Designing a minibinder for a TfoX/Sxy family regulator

The target is a TfoX/Sxy family transcriptional regulator of competence genes from Paracoccaceae, possibly a single domain of it.

Target sequence: MATRPETADFLLECLDGAGVEIRLRRMFGEYCVYADDKVAALLCDDALFVKPVPEARAYLGSVTEAPPYDGAKPHFRLDPDTWEDRDRLGGLMRLLAQVLPAPKPRKPRTAKTRPQRTASSGPGGKPRRSR

The starting binder has 81 residues and four helices: GESEEERTERRAKELEEIFEKFVKELREAGYSEEQIEQIASMFPYHNEPGAKEAMKKKVAKMSDKEFEENKENMKEMFKEQ

Folding the sequences together gives this model.
């Protein structure tokens, strides 16, 4: 079970210009999908699994529900052939970015000055794995 | 040395401990159990039957390098929350 990098690239292509910042983080052969700063979905087994919030169900209407992996909570499953409706997919991701709660931060983030600077919290100083 | 089964169990336990530390930190920061559930929904350890076994299957096939990279990515995701 895994998601191919080509599938992840296709998702990003389908969401290009969607009006929300999409970012992928690869983990354990799958991907976490962020809409702005919020985890909105997983890419698992080459399919998109969207958080099962009521607003997303109202937006999607009839949608397959399935766990993204064994033991996981069921999510709304969207297969890659459905991503070609870019207006629908982009609208969904914008909706998720708007309605999903941000985690309660230990320190405020500087959302207003978004560019390259990470002047959010106090000193980090932690070693980080280089890319 | 360590058997393949022992390595898989150790890897699964390492991820479980990372997840539990994350949940503990959220509680200490004042998050409700409901908020924690929403934040952690992409990593449903200990609240869903079979979640531990599913994770064992994923990590059993990884090289040491792959496992360490994925472990670090998980930690980085949690720091962003």

The site spans several target strands, the loop bearing Phe28, the loop from Tyr69 to Lys73, and a proline-rich stretch from Leu100 to Pro105. No binding was measured; all structures and outcomes here are computed predictions. Every edit is to the binder and is made on the running best, initially the starting design.

1. Q: Does Met74Phe + Glu80Asn improve predicted binding to the target?

A: No, it makes predicted binding worse, and the start remains the running best. Both positions lie in helix 4. Phe74 covers target Met27 and Phe28 as methionine did, but neutral Asn80 gives up glutamate's salt bridges to target Arg23 and Arg25. The lost charge is a plausible cause, though neither edit is tested alone.

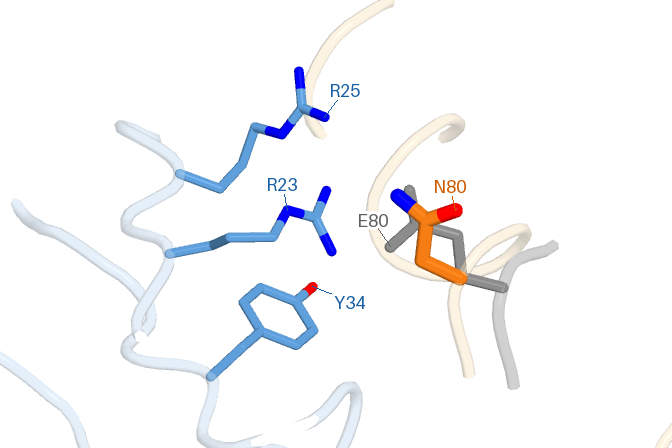
Glu80Asn near target Arg23, Arg25 and Tyr34, with the old side chain gray, the new one orange and target residues blue. Only one of the repeated predictions is pictured each time, with dashes for its possible hydrogen bonds; the description keeps to bonds found in a majority of the models.

2. Q: True or false: Glu4Leu + Asn70Leu strengthens predicted binding.

A: False; it gets far weaker, and the pair is dropped. Glu4, in helix 1, has no lasting target contact. Asn70, in helix 4, rests against target Phe28 and hydrogen-bonds to its backbone, a bond leucine's side chain cannot make. The variant cannot be placed reliably, so its contacts are unknown.

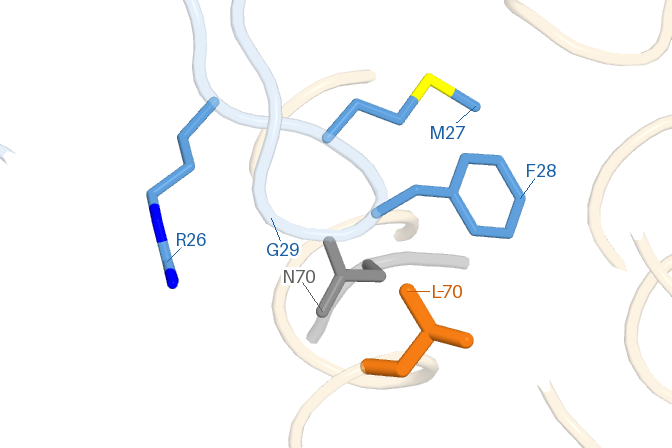
Asn70Leu beside target Arg26, Met27, Phe28 and Gly29.

3. Q: Going by the predictions, is Glu48Gln + Lys57Leu something I'd regret ordering?

A: Not really; predicted binding is about unchanged, and the running best stays. Loop residue 48 keeps its contact with target Gly71 and adds Ala72. In helix 3, Lys57 only grazes target Asp70, and leucine makes no lasting contact. Neither charge seems essential.

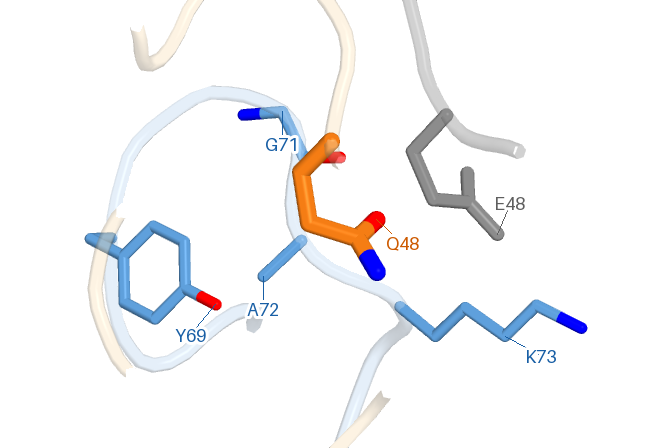
Glu48Gln near target Tyr69, Gly71, Ala72 and Lys73.

4. Q: Where does Asn70Leu alone stand relative to the running best in predicted binding?

A: Far behind, so it is dropped. Again no reliable pose emerges, showing that this edit suffices for a loss like that of design 2. The likely reason is that the backbone of target Phe28 needs a polar partner, which leucine cannot supply.

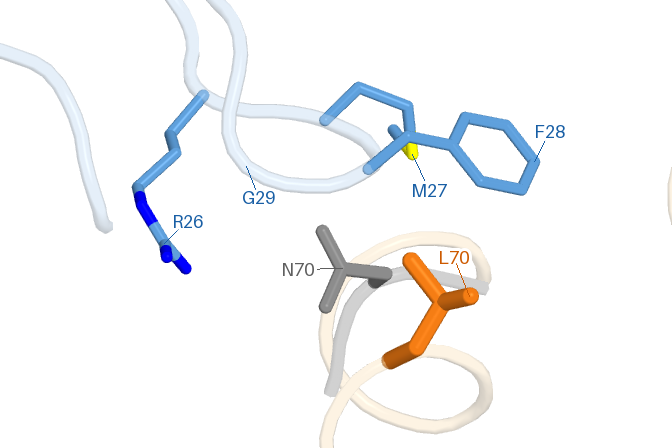
Asn70Leu with target Arg26, Met27, Phe28 and Gly29.

5. Q: Does Gln35Arg + Pro44Met improve predicted binding?

A: Yes, and this design becomes the running best. In helix 2, Gln35 has no lasting contact, whereas the longer arginine hydrogen-bonds to the backbone of target Ala102. In the following loop, Pro44 touches only target Tyr69, while flexible methionine also reaches Phe28 and Glu30. Either edit or both could supply the gain.

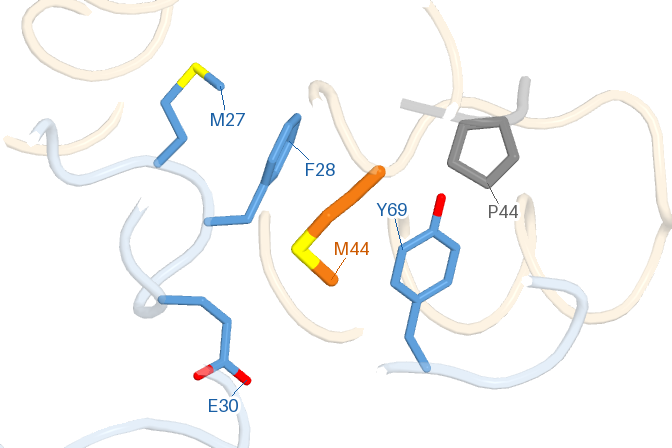
Pro44Met near target Met27, Phe28, Glu30 and Tyr69, with the old binder laid onto the new pose.

6. Q: True or false: Met42Ala strengthens predicted binding.

A: True, it improves, and the edit is carried forward. Met42, in helix 2, lies against target Val39, Ala41, Leu42 and Lys51; alanine touches just Cys32. Yet the binder shifts, bringing its Glu34 onto target Pro101 and its Gln38 against target Val39, with a hydrogen bond to that residue's backbone. The smaller side chain probably lets the helix seat better.

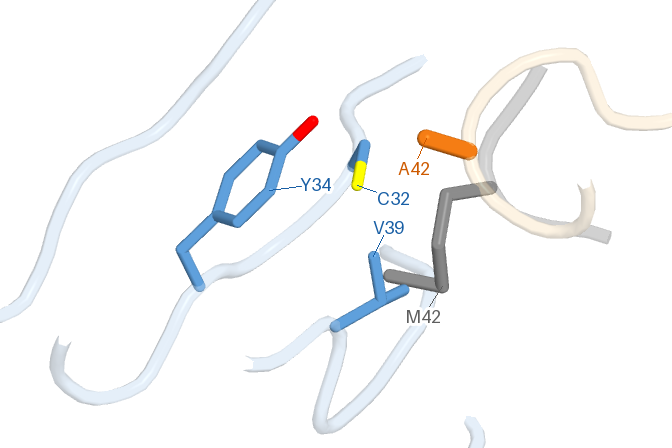
Met42Ala near target Cys32, Tyr34 and Val39, with the old binder laid onto the new pose.

7. Q: Would the predictions make me regret ordering Asn70His + Gln81Met?

A: Probably; predicted binding is far worse, and both edits are dropped. Terminal Gln81 only brushes target Pro103, while Asn70 bonds to the target Phe28 backbone. Histidine is polar, but its bulkier ring may not fit asparagine's place. With two edits and no trustworthy pose, that remains an inference.

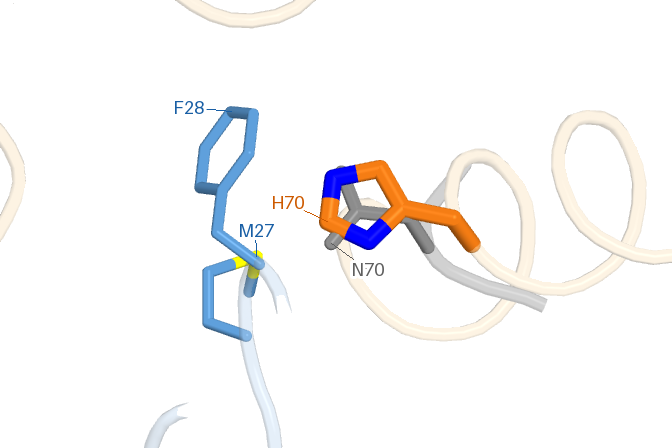
Asn70His near target Met27 and Phe28, with the variant laid onto the earlier design's pose.

8. Q: Would you please tell me where Lys21Arg + Phe43Leu stands in predicted binding?

A: Behind the running best, which stays. Position 21, in helix 1, has no lasting contact either way. In helix 2, Phe43 skims target Phe28, whereas Leu43 settles against Met27. However, binder Glu34 and Gln38 lose the contacts gained in design 6, which may outweigh the new packing.

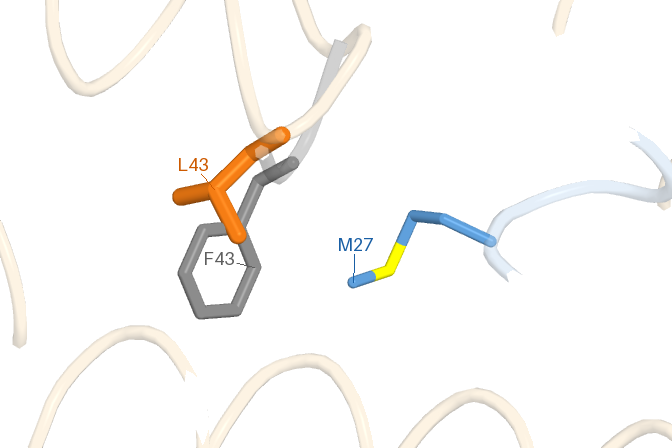
Phe43Leu beside target Met27.

9. Q: Does Asn73Gly improve predicted binding?

A: No, it makes it far worse and is discarded. Asn73, in helix 4, hydrogen-bonds to the backbone of target Arg26; glycine has no side chain and only grazes target Arg25 and Met27. Losing that bond probably matters, and glycine may also loosen the helix.

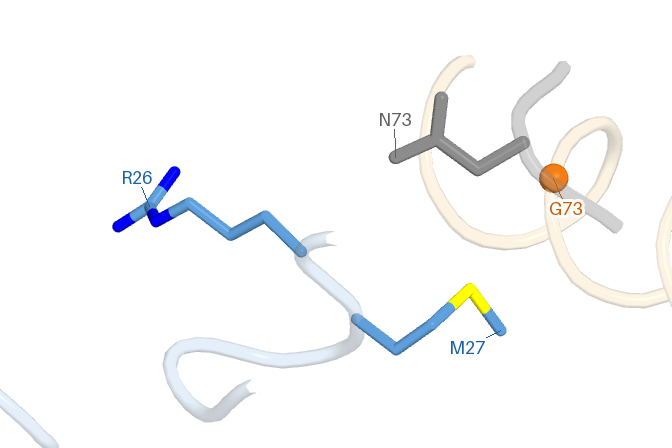
Asn73Gly beside target Arg26 and Met27.

10. Q: True or false: Arg35Asp strengthens predicted binding.

A: False; it gets far weaker, so arginine stays. Arg35 bonds to the target Ala102 backbone and lies along Lys104. Aspartate is short, cannot donate that hydrogen bond, and hardly reaches target Pro101. The binder shifts, and its Gln38 leaves target Val39. Reach and a hydrogen-bond donor appear to matter here.

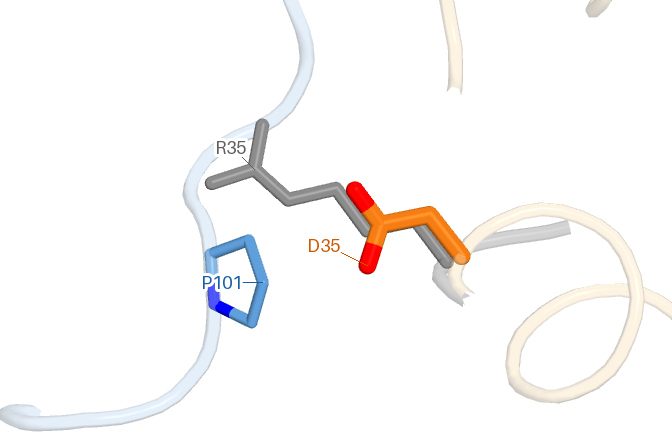
Arg35Asp near target Pro101, with the old binder laid onto the new pose.

11. Q: On predicted binding, is Leu26Val + Asn70Leu an order I'd regret?

A: Probably; it is far worse and is not kept. Position 26, in helix 1, has no lasting contact before or after. Leu70 now has a modelled position against target Met27 and Phe28, but the backbone hydrogen bond is gone. Together with design 4, this suggests that nonpolar packing cannot replace it.

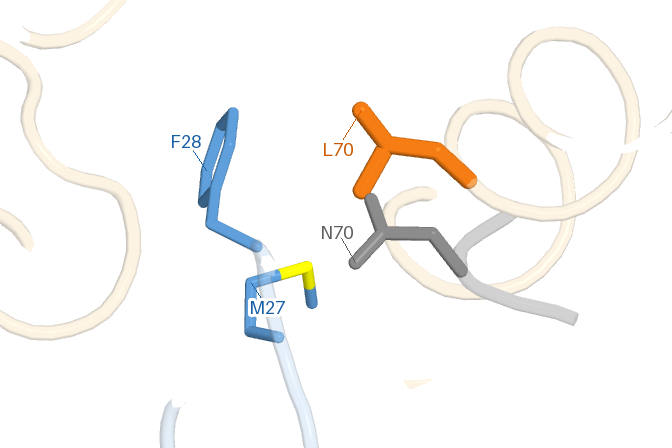
Asn70Leu beside target Met27 and Phe28.

12. Q: Where do the predictions place Leu26Trp + Ala29Glu relative to the running best?

A: Far behind, and neither edit is kept. In helix 1, Trp26 makes no lasting target contact, while Glu29 trades alanine's contact with target Arg106 for a salt bridge to Lys104. The pose shifts, pulling binder Glu34 from target Pro101 and binder Gln38 from target Val39. Bulky tryptophan may disturb the binder's own packing, but the edits are not separated.

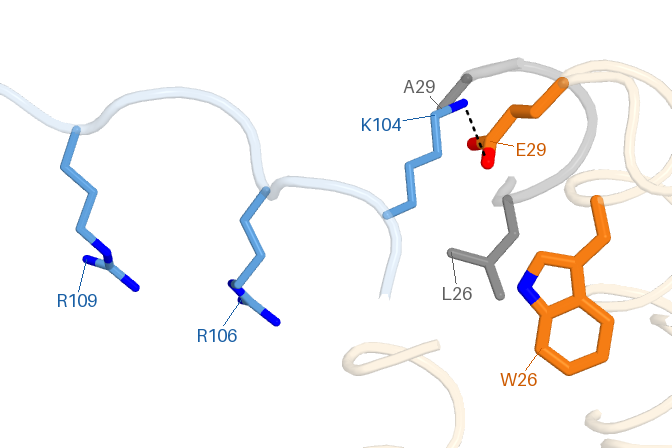
Ala29Glu and Leu26Trp, with target Lys104, Arg106 and Arg109.

13. Q: Does His46Leu + Glu48Asp improve predicted binding?

A: Yes, and this is the new running best. Both sit in the loop after helix 2. Leu46 keeps histidine's contact with target Phe28 but offers the ring a fully nonpolar surface. The shorter Asp48 still lies against target Tyr69 and Ala72 and adds a hydrogen bond to Tyr69. Both changes could contribute.

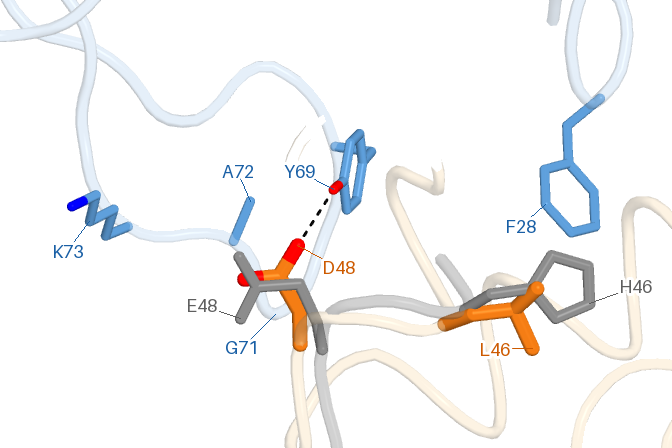
Glu48Asp and His46Leu near target Phe28, Tyr69, Gly71, Ala72 and Lys73.

14. Q: True or false: Glu4Lys strengthens predicted binding.

A: False; it is essentially unchanged, so Glu4 stays. Neither side chain holds a target contact at this early helix 1 position, which probably explains why reversing the charge matters so little.

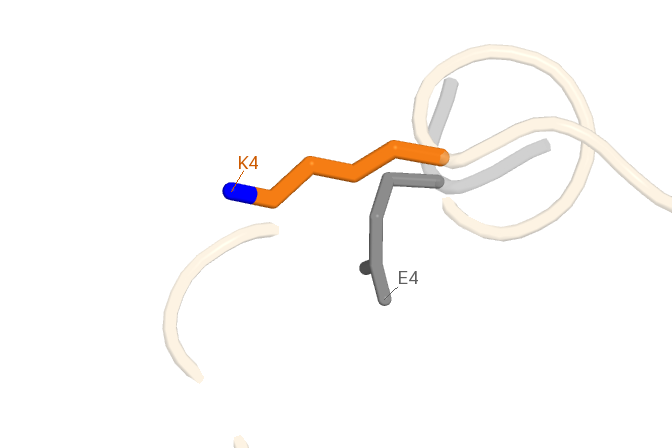
Glu4Lys, with no target residue close enough to draw.

15. Q: Judging by predicted binding, would I regret ordering Glu37Asn + Ala42Met?

A: Probably; it is far worse, and the pair is dropped. Position 37, in helix 2, has no lasting contact either way. Met42 meets target Val39 in place of alanine's contact with Cys32, and binder Gln38 loses its bond to the Val39 backbone. This largely reverses design 6, pointing to bulk at 42, though Asn37 may contribute.

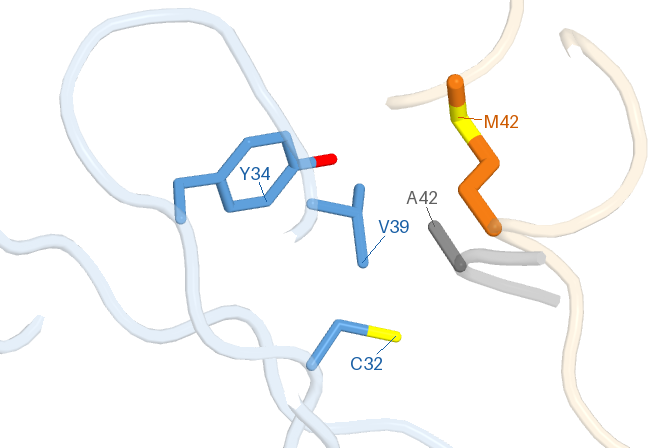
Ala42Met near target Cys32, Tyr34 and Val39.

16. Q: Would you please tell me where Leu46Thr stands in predicted binding?

A: Far behind the running best, so leucine stays. Leu46 rests on target Phe28; the smaller, more polar threonine leaves the ring and only brushes target Tyr69 and Gly71. Helix 2 loses contacts too. Both histidine and leucine reach Phe28, so threonine is probably too short.

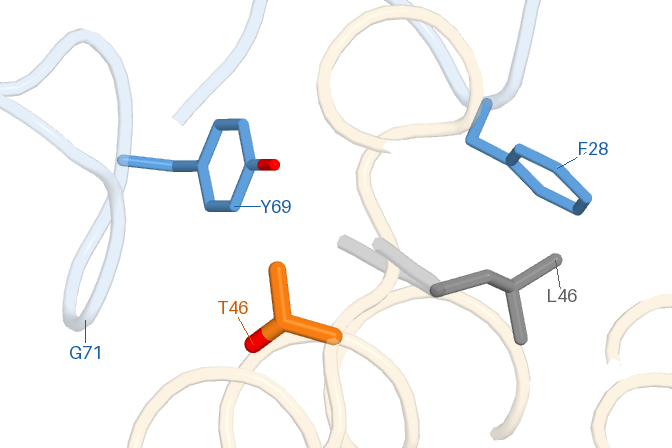
Leu46Thr near target Phe28, Tyr69 and Gly71.

17. Q: Does Leu15Lys improve predicted binding?

A: No, it makes it far worse and is discarded. Leu15 reaches from helix 1 to target Phe28. Lysine makes no lasting contact, and the binder adopts a different pose. A charge probably suits neither the nonpolar pocket around this ring nor the binder's own packing.

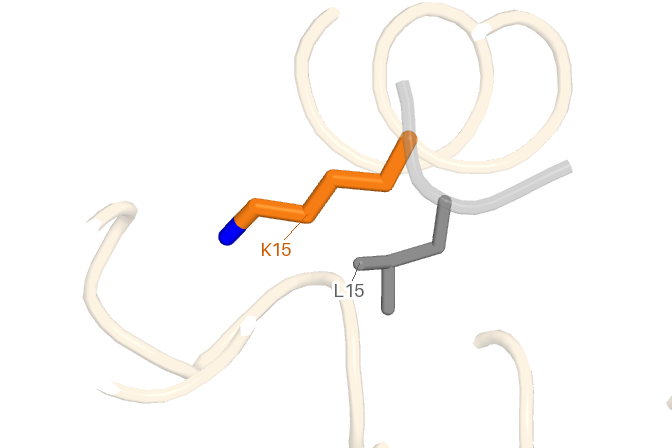
Leu15Lys with the old binder laid onto the new pose and no target residue close enough to draw.

18. Q: True or false: Ile39Asp + Ala42Leu strengthens predicted binding.

A: False; it gets far weaker, and the running best stands. In helix 2, Asp39 gives up isoleucine's nonpolar contact with target Pro103 and only skims Lys51. Leu42 leaves target Cys32 for target Leu42 and Tyr69, bonding through its backbone to the latter. The pose shifts, and binder Gln38 again loses its bond to target Val39. Charge at 39, bulk at 42 or both may be responsible.

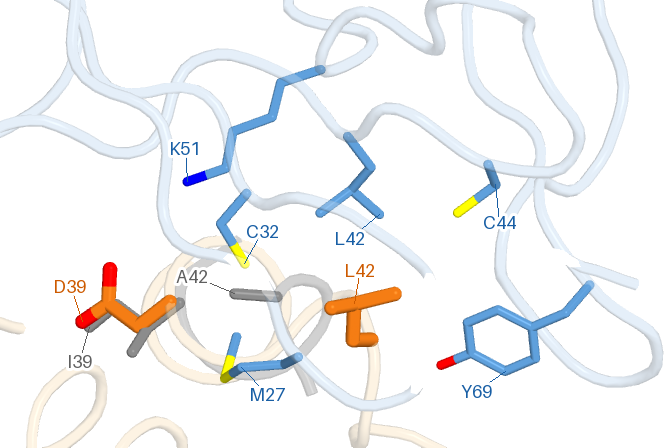
Ala42Leu and Ile39Asp near target Met27, Cys32, Leu42, Cys44, Lys51 and Tyr69, with the old binder laid onto the new pose.

19. Q: Is Gln81Pro something I'd regret ordering, as far as predicted binding goes?

A: Not really; it is about level, and Gln81 stays. The terminal glutamine only grazes target Pro103 and Lys104, while proline's backbone hydrogen-bonds to target Tyr34. Binder Arg35 loses its bond to target Ala102, and binder Glu80 its salt bridge to target Arg25, while binder Met44 gains packing. These changes may offset one another.

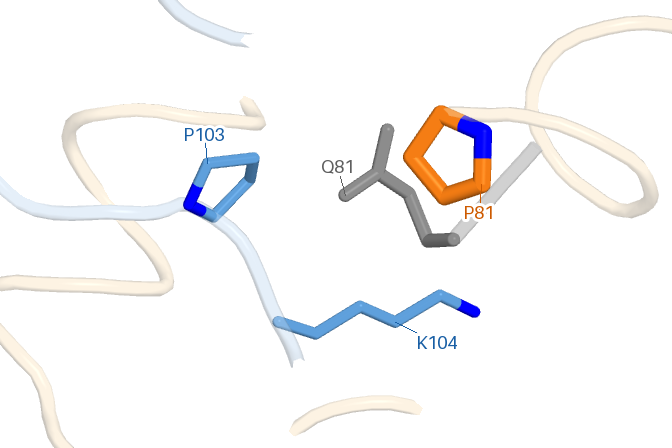
Gln81Pro near target Pro103 and Lys104.

The overall best is design 13, carrying Gln35Arg + Met42Ala + Pro44Met + His46Leu + Glu48Asp. It is predicted to bind far better than the start, with a confidently modelled interface.

Final sequence: GESEEERTERRAKELEEIFEKFVKELREAGYSEERIEQIASAFMYLNDPGAKEAMKKKVAKMSDKEFEENKENMKEMFKEQ

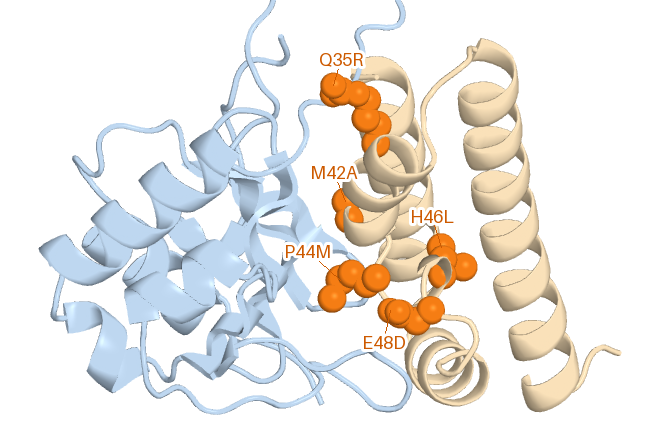
The final complex, with the target pale blue, the binder pale orange and side chains that differ from the start as orange spheres.

The predictions favor a binder that surrounds target Phe28 with nonpolar side chains, here Leu15, Tyr45, Leu46, Met55 and Met62, and covers target Met27 with Met44, Met74 and Met77. Alongside this packing, they favor compact polar side chains, Asn70 and Asn73, that hydrogen-bond to the backbone of target Phe28 and Arg26.

In helix 2, the predictions favor a small residue at 42, apparently letting binder Gln38 reach target Val39, and a long hydrogen-bond donor such as arginine at 35, facing target Ala102. Nonpolar Ile39 against target Pro103, Asp48 bonding to target Tyr69 and acidic Glu80 near target Arg25 also look useful, though none is tested alone. Positions 4 and 81 show some tolerance.

The predictions argue against charge at 15, a short polar residue at 46, aspartate at 35, bulk at 42 and replacing either asparagine. Added contacts seem to be worth little when they come at the cost of the backbone hydrogen bonds or the seating of helix 2.